# Side-chain replacements in a minibinder against an ArsR family regulator

The target is an ArsR family transcriptional regulator from Nitrobacteraceae.

Target sequence: MPSRAPHLPHYVERTALQKLRAAPDLPATHLLPAGQKTLANMLQKGWIESSAGSMPRYRITPEGETALKAEIPMPRSTQTRTR

Starting binder sequence: SKRAILREAKRLKRKAIRAMKKYRVSQYEFDTTMDSLDSYHMFIVQLLKAGKMKEAEAALKLFDSFVKEYIRMIAAQ

Computed backbone of the complex, before any changes:
Amino acid sequence: MPSRAPHLPHYVERTALQKLRAAPDLPATHLLPAGQKTLANMLQKGWIESSAGSMPRYRITPEGETALKAEIPMPRSTQTRTR
Amino acid sequence: SKRAILREAKRLKRKAIRAMKKYRVSQYEFDTTMDSLDSYHMFIVQLLKAGKMKEAEAALKLFDSFVKEYIRMIAAQ
Repeated sequence: MPSRAPHLPHYVERTALQKLRAAPDLPATHLLPAGQKTLANMLQKGWIESSAGSMPRYRITPEGETALKAEIPMPRSTQTRTR
Repeated sequence: SKRAILREAKRLKRKAIRAMKKYRVSQYEFDTTMDSLDSYHMFIVQLLKAGKMKEAEAALKLFDSFVKEYIRMIAAQ
């Protein structure tokens, strides 16, 4: 199978990345609503990395920071926000 | 009570699932959000098992806010 284009972060993935940018080494429960499979997928995508062990702590990678900058794929008909 | 918190968490999960079906979200969106619903529900269960009632109530409020925000977001697509 050919490689897929990188996926833009889902809402819950963006929230998790934002939390990890603000504070490193957070446990999975602090990253809710990002779920367990979602965190595993984010690891596979290279957006985050984890400590070893049964209760890992997560941190953002440079790839995750790049993904956080990417626009969410949705219509931009009302993009007059000041932020 | 523990029973009321669990009942409300299940109701919120079902509400989100019905909304995802109604608005025909993509399989990726459905799977990712379902993972969130399951993980949040289990977190509330674990807090209750640990006797952390005030923390479970706070988690339920955050779960409610997430479900409402998510439904509002997919309805606007």

Every structure and binding outcome here is predicted by computation rather than measured.

## S39Y

Q: Ser39, on binder helix 2, lies against target Gly35 and hydrogen bonds to the backbone of Gln36. What does tyrosine do here?

A: The variant is predicted to bind more weakly, so the starting design remains the current lead. Tyr39 touches target Leu32, Gly35 and Gln36 and still bonds to Gln36, but no longer through the backbone. A small side chain may fit this close approach better.

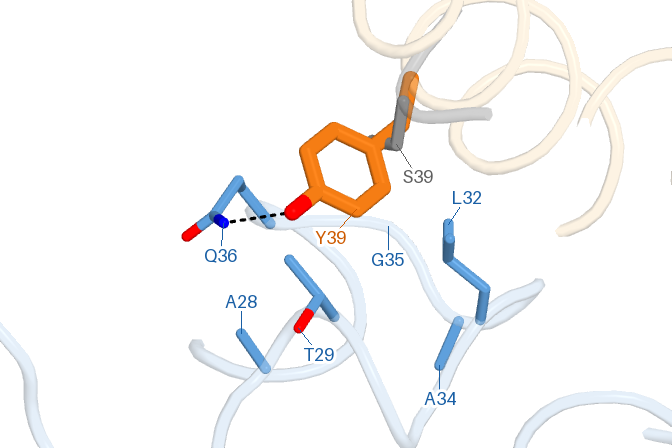
S39Y near target Leu32, Gly35 and Gln36, with the old side chain gray, the new one orange and target residues blue. In every panel, a dashed line is a polar contact in that particular model; the discussion ignores those that don't recur across predictions.

## D35L+S39G

Q: Binder Asp35, on helix 2, touches target Gly35 and Lys37 and hydrogen bonds to the Gln36–Thr38 backbone and the Thr38 side chain. What if it becomes leucine while binder Ser39, beside target Gly35 and Gln36, becomes glycine?

A: Computed binding goes down sharply. The binder cannot be placed reliably on the target. Neither new side chain can hydrogen bond, which is a plausible cause, though this pair does not separate their effects.

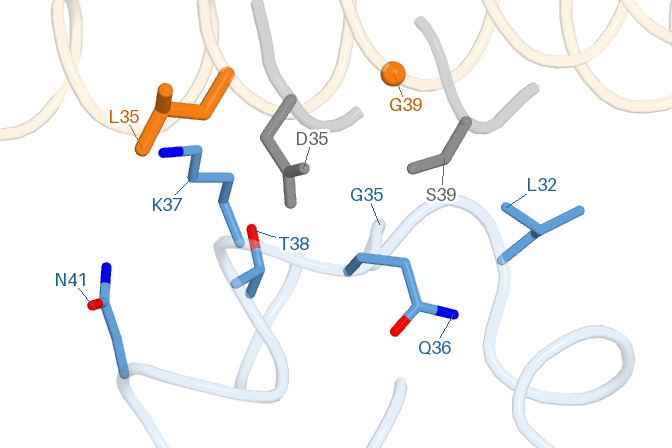
D35L+S39G beside target Gly35, Gln36, Lys37 and Thr38.

## Y40M+A59L

Q: Tyr40, on binder helix 2, rests on target loop residues Leu32 and Pro33, while Ala59, on binder helix 3, makes no lasting contact. How do methionine and leucine compare?

A: This variant is predicted to bind more tightly and becomes the current lead, carrying both replacements forward. Met40 keeps both loop contacts, and Leu59 reaches target Leu32. Binder Leu62 also meets Leu32 and binder Met42 meets target Gln36, although binder Thr33 loses its hydrogen bond to target His10. Fuller nonpolar cover of Leu32 probably helps, but neither replacement can be credited alone.

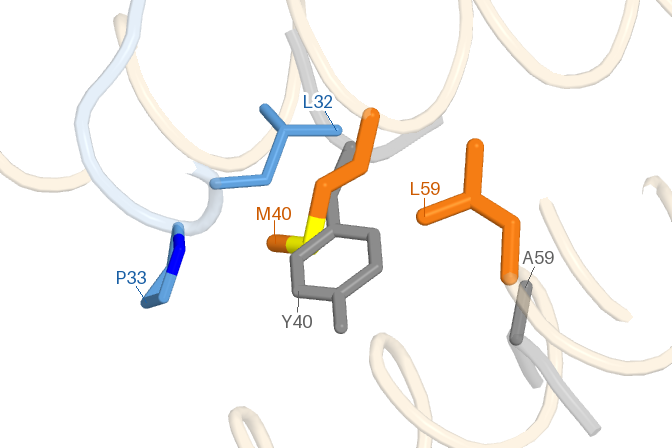
Y40M+A59L with target Leu32 and Pro33.

## S36A

Q: Ser36, on binder helix 2, touches target Pro33 and hydrogen bonds to its backbone. What follows when alanine removes the hydroxyl?

A: The replacement is expected to reduce affinity greatly. Ala36 touches target Val12 and Pro33, but the hydrogen bond is gone and the binder shifts. Binder Asp35 and Ser39 lose their backbone bonds to target Lys37 and Gln36, while other bonds form. The hydroxyl seems to hold the helix in register.

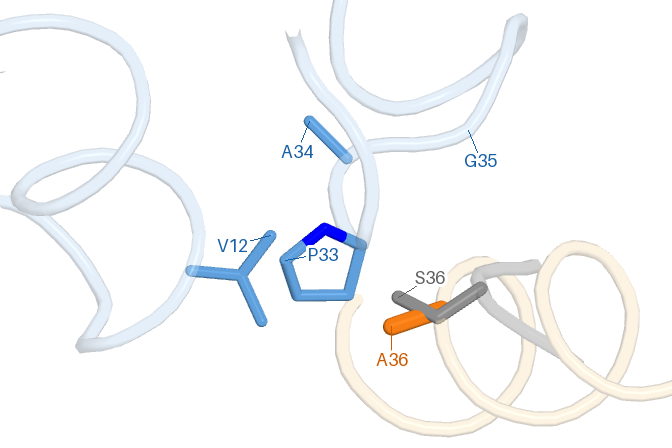
S36A near target Val12 and Pro33.

## D35L

Q: In the current lead, binder Asp35 touches target Gly35 and Lys37 and bonds to the Lys37 and Thr38 backbone and the Thr38 side chain. What does leucine do on its own?

A: Computed binding falls steeply, and no dependable arrangement of the complex emerges. Target Gln36 to Thr38 begin a helix, where exposed backbone NH groups typically welcome a carboxylate. Leucine is similar in size but presumably leaves them without a partner.

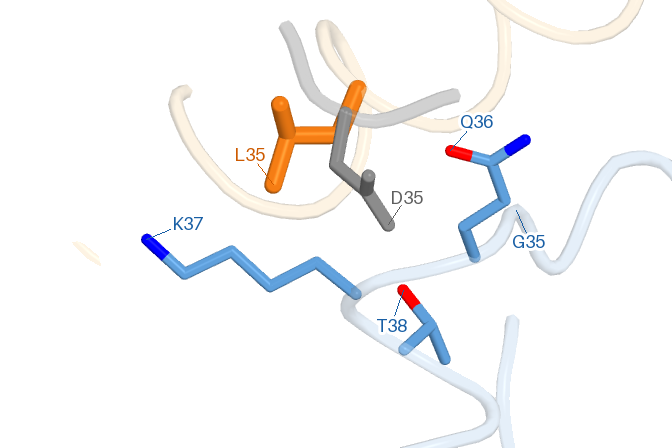
D35L facing target Gly35 through Thr38.

## T32M+F43Y

Q: On binder helix 2, Thr32 touches target His10, and Phe43 touches target Thr29 and Leu32. What comes of methionine and tyrosine at these sites?

A: Predicted binding is essentially unchanged, and neither replacement is kept. Met32 extends to target Val12, Glu13 and Thr38 as well as His10, while Tyr43 keeps the same partners. The contacts do not explain why the wider reach brings no net gain.

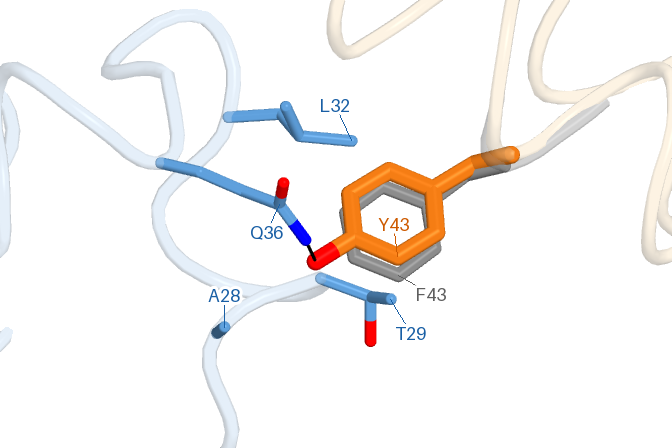
F43Y near target Thr29 and Leu32.

## D35E+M42S

Q: Binder Asp35 bonds to target Lys37 and Thr38, and Met42, further along binder helix 2, leans on target Gln36. How do glutamate and serine fare?

A: The variant is far inferior by the score. Glu35 bonds to the target backbone from Gly35 to Thr38, but Ser42 has no stable contact. Binder Ser39 loses its backbone bond, and binder Met40 and Leu59 leave target Leu32. The longer acid may displace the helix, though losing Met42 could also contribute.

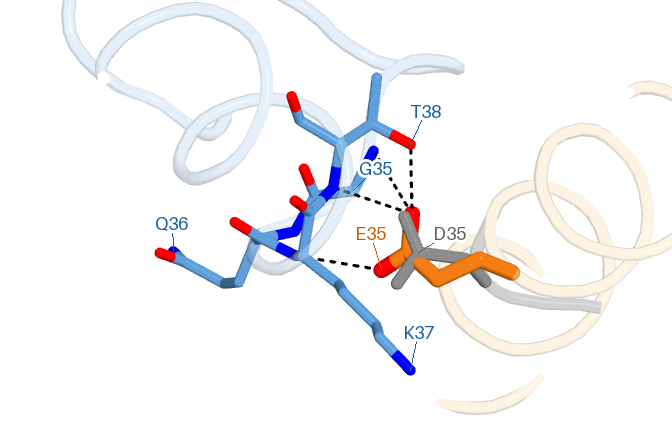
D35E alongside target Gly35 through Thr38.

## E29S+L59Y

Q: Glu29, on binder helix 2, both touches and hydrogen bonds to target His10, while binder Leu59 meets target Leu32. What happens with serine and tyrosine?

A: Computed binding goes down. Ser29 retains only the hydrogen bond, Tyr59 just grazes Leu32, and binder Met40 and Met42 lose target Leu32 and Gln36. Looser nonpolar packing is a likely cause, but either replacement could be responsible.

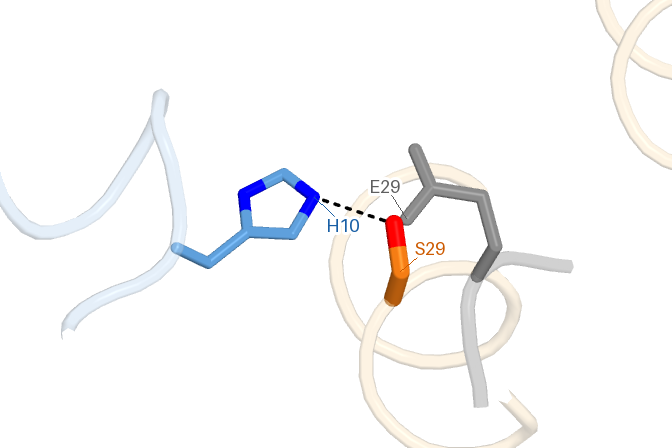
E29S next to target His10.

## D35S

Q: Binder Asp35 sits against target Gly35 and Lys37, bonding to Lys37 and Thr38. What is the effect of serine?

A: The variant is predicted to bind much more weakly. Ser35 preserves the hydrogen bonds but not the packing, and binder Met40, Met42 and Leu59 all lose contacts. A short, neutral hydroxyl apparently cannot match aspartate's charge and reach.

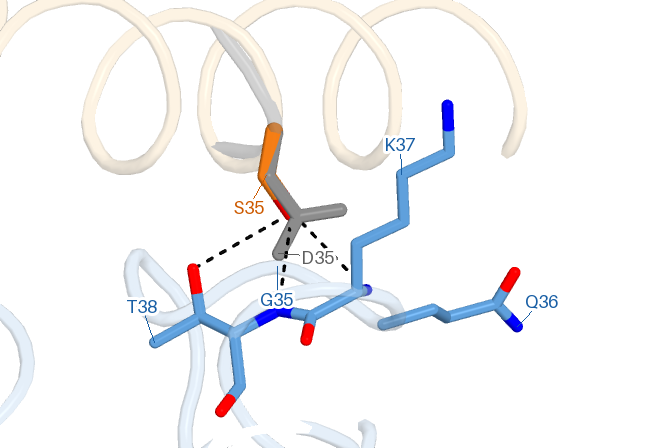
D35S by target Gly35 through Thr38, with the old binder overlaid on the new pose.

## F43M+F66M

Q: Binder Phe43 covers target Thr29 and Leu32, and Phe66, on binder helix 3, covers target Tyr11, Val12 and Pro33. What if both become methionine?

A: The pair is expected to reduce affinity substantially. Of those partners, Met43 keeps only Leu32 and Met66 only Pro33. Broad, rigid rings probably span these surfaces better than flexible chains, though each position's share of the loss is unknown.

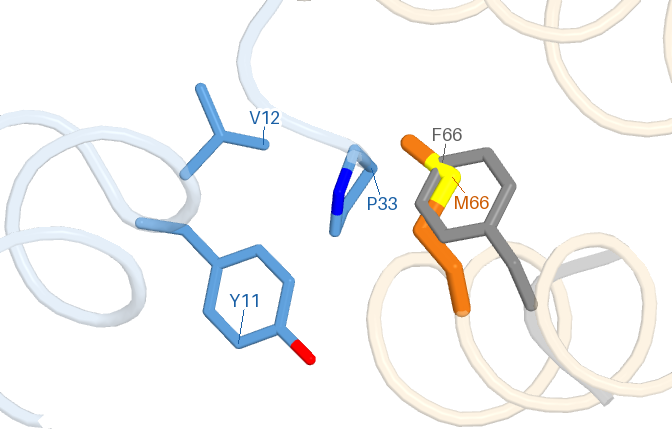
F66M with target Tyr11, Val12 and Pro33.

## S39H

Q: Binder Ser39 touches target Gly35 and bonds to the Gln36 backbone. How does histidine compare?

A: It is inferior by the score. His39 touches both residues without the backbone bond, and binder Met40, Met42 and Leu59 lose contacts. As with tyrosine, a ring seems a poor substitute for a small hydroxyl close to the target's main chain.

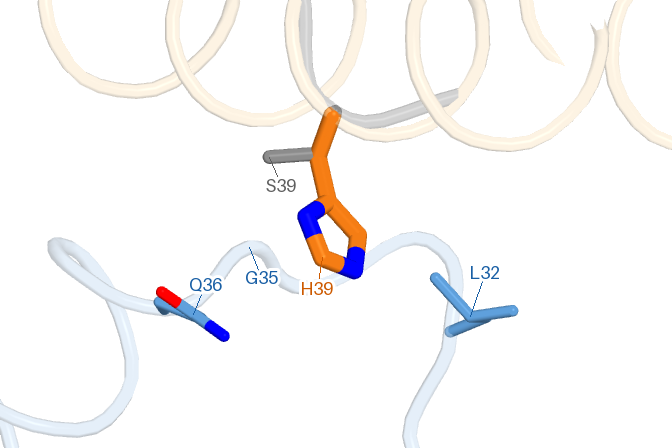
S39H near target Leu32, Gly35 and Gln36, with the old binder overlaid on the new pose.

## D35K

Q: What happens when lysine replaces binder Asp35, the hydrogen bond partner of target Lys37 and Thr38?

A: Computed binding drops heavily, and the binder's placement becomes uncertain. A positive charge is probably unwelcome at the start of a helix and beside target Lys37. Together with the leucine, serine and glutamate variants, this suggests that both negative charge and length matter.

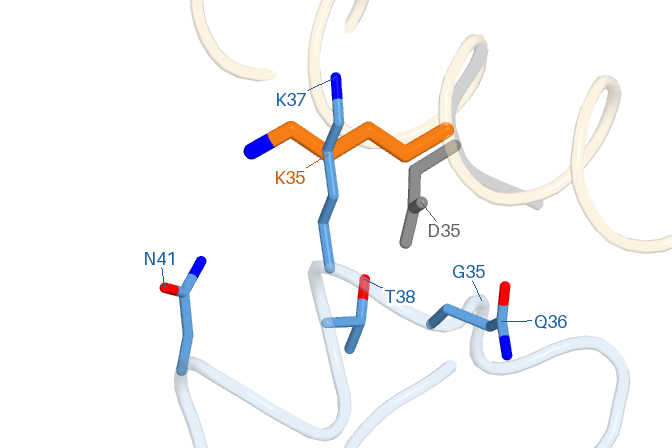
D35K near target Gly35 through Thr38, with the variant overlaid on the earlier design's pose.

## L59M+L62M

Q: Leu59 and Leu62, on binder helix 3, both contact target Leu32. What do two methionines do?

A: The variant is predicted to bind more weakly. Both methionines still reach Leu32, while binder Met42 loses target Gln36 and binder Tyr28 gains a bond to target Glu13. These contacts offer no clear explanation, although ordering two more flexible side chains may carry a cost.

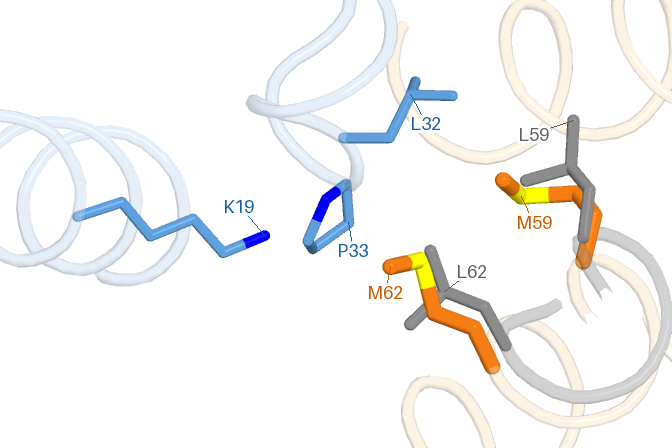
L59M+L62M around target Leu32 and Pro33.

## Y28E

Q: In the current lead, Tyr28, on binder helix 2, only brushes target His10 and Glu13. What does glutamate change?

A: Computed binding stays about level, and the current lead keeps tyrosine. Glu28 makes no persistent contact. In this design, the position appears to contribute little with either side chain.

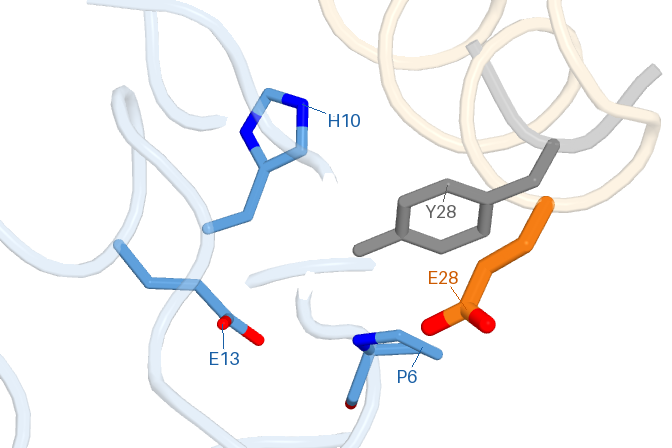
Y28E near target His10 and Glu13.

## D35S+M42K

Q: Binder Asp35 bonds to target Lys37 and Thr38, and binder Met42 touches target Gln36. How does the pairing of serine and lysine perform?

A: It is expected to reduce affinity by a wide margin. Ser35 touches target Gly35 and bonds to the Gln36–Thr38 backbone but misses the Thr38 side chain, and Lys42 finds no regular partner. Since D35S alone gives a large predicted loss, removing the carboxylate may be explanation enough.

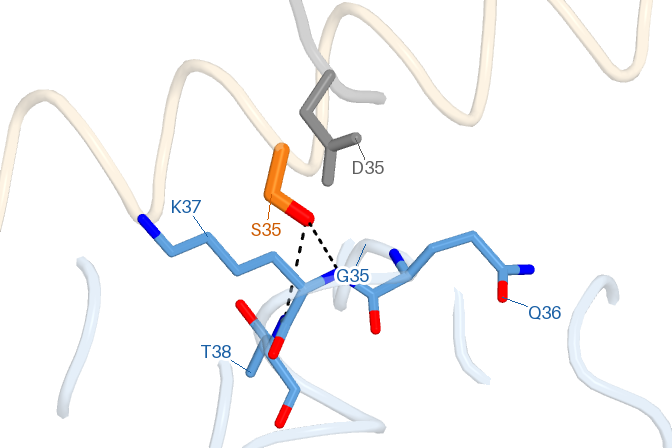
D35S opposite target Gly35 through Thr38.

## T32Y

Q: Binder Thr32 touches only target His10. What does tyrosine do in its place?

A: Computed binding goes up, and this variant becomes the current lead. Tyr32 lies against target His10, Val12, Glu13 and Thr38 and hydrogen bonds to Glu13. That apparently outweighs the contacts lost by binder Met40, Leu62 and Phe66 with target Pro33, Leu32 and Val12, respectively. Methionine reaches the same four residues in T32M+F43Y without a gain, so the rigid ring or its hydroxyl may make the difference, although F43Y clouds that comparison.

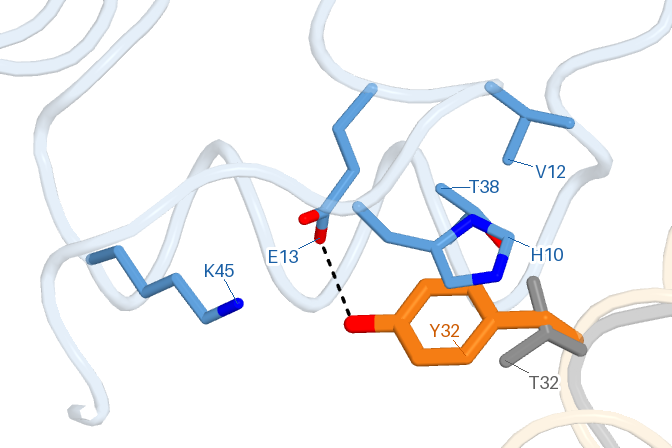
T32Y among target His10, Val12, Glu13 and Thr38, with the old binder overlaid on the new pose.

## Y28F

Q: With Tyr32 in place, binder Tyr28 rests against target His10. What happens when it becomes phenylalanine?

A: The variant is predicted to bind more weakly, so tyrosine stays. Phe28 only skims His10. The hydroxyl may help position the ring or suit an exposed edge. A preference for polarity would also fit the neutral outcome of Y28E, though that variant has threonine at position 32.

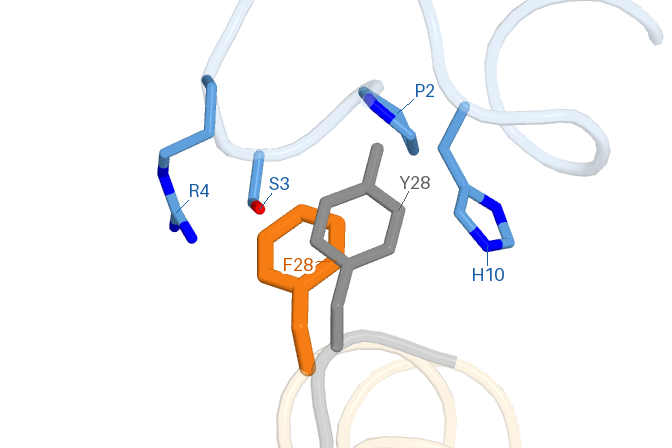
Y28F near target Arg4 and His10.

## The best design overall

The best design carries T32Y+Y40M+A59L. It is predicted to bind far more tightly than the starting binder, and its interface is modelled with confidence.

Final binder sequence: SKRAILREAKRLKRKAIRAMKKYRVSQYEFDYTMDSLDSMHMFIVQLLKAGKMKEAEALLKLFDSFVKEYIRMIAAQ

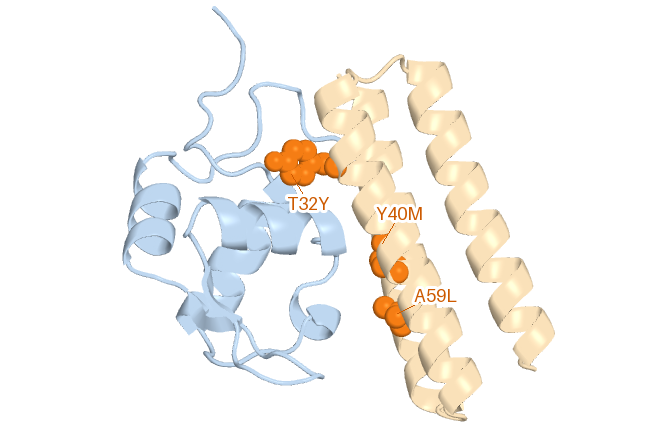
The final complex, with the target pale blue, the binder pale orange and the side chains of T32Y+Y40M+A59L as orange spheres.

## What this target wants from a binder

The predictions favor short polar side chains at the center of binder helix 2. Asp35 meets the start of the target's Gln36–Thr38 helix, while binder Ser36 and Ser39 bond to the backbone of target Pro33 and Gln36.

Around this center, they favor nonpolar cover. Binder Met40, Phe43 and Leu59 gather around target Leu32, binder Phe66 rests on target Pro33, and binder Met42 lies against target Gln36. Toward target His10 and Glu13, they favor tyrosine at binder position 32, with Tyr28 and Glu29 beside it engaging His10.

In the binder, the predictions argue against replacing Asp35, removing the hydroxyl of Ser36, putting a ring at position 39, or using phenylalanine at 28 alongside Tyr32. Exchanging the Phe43 and Phe66 pair or the Leu59 and Leu62 pair for methionines is also disfavored. Extra contacts alone do not ensure tighter predicted binding, particularly when they come at the expense of the central backbone bonds or the packing around target Leu32.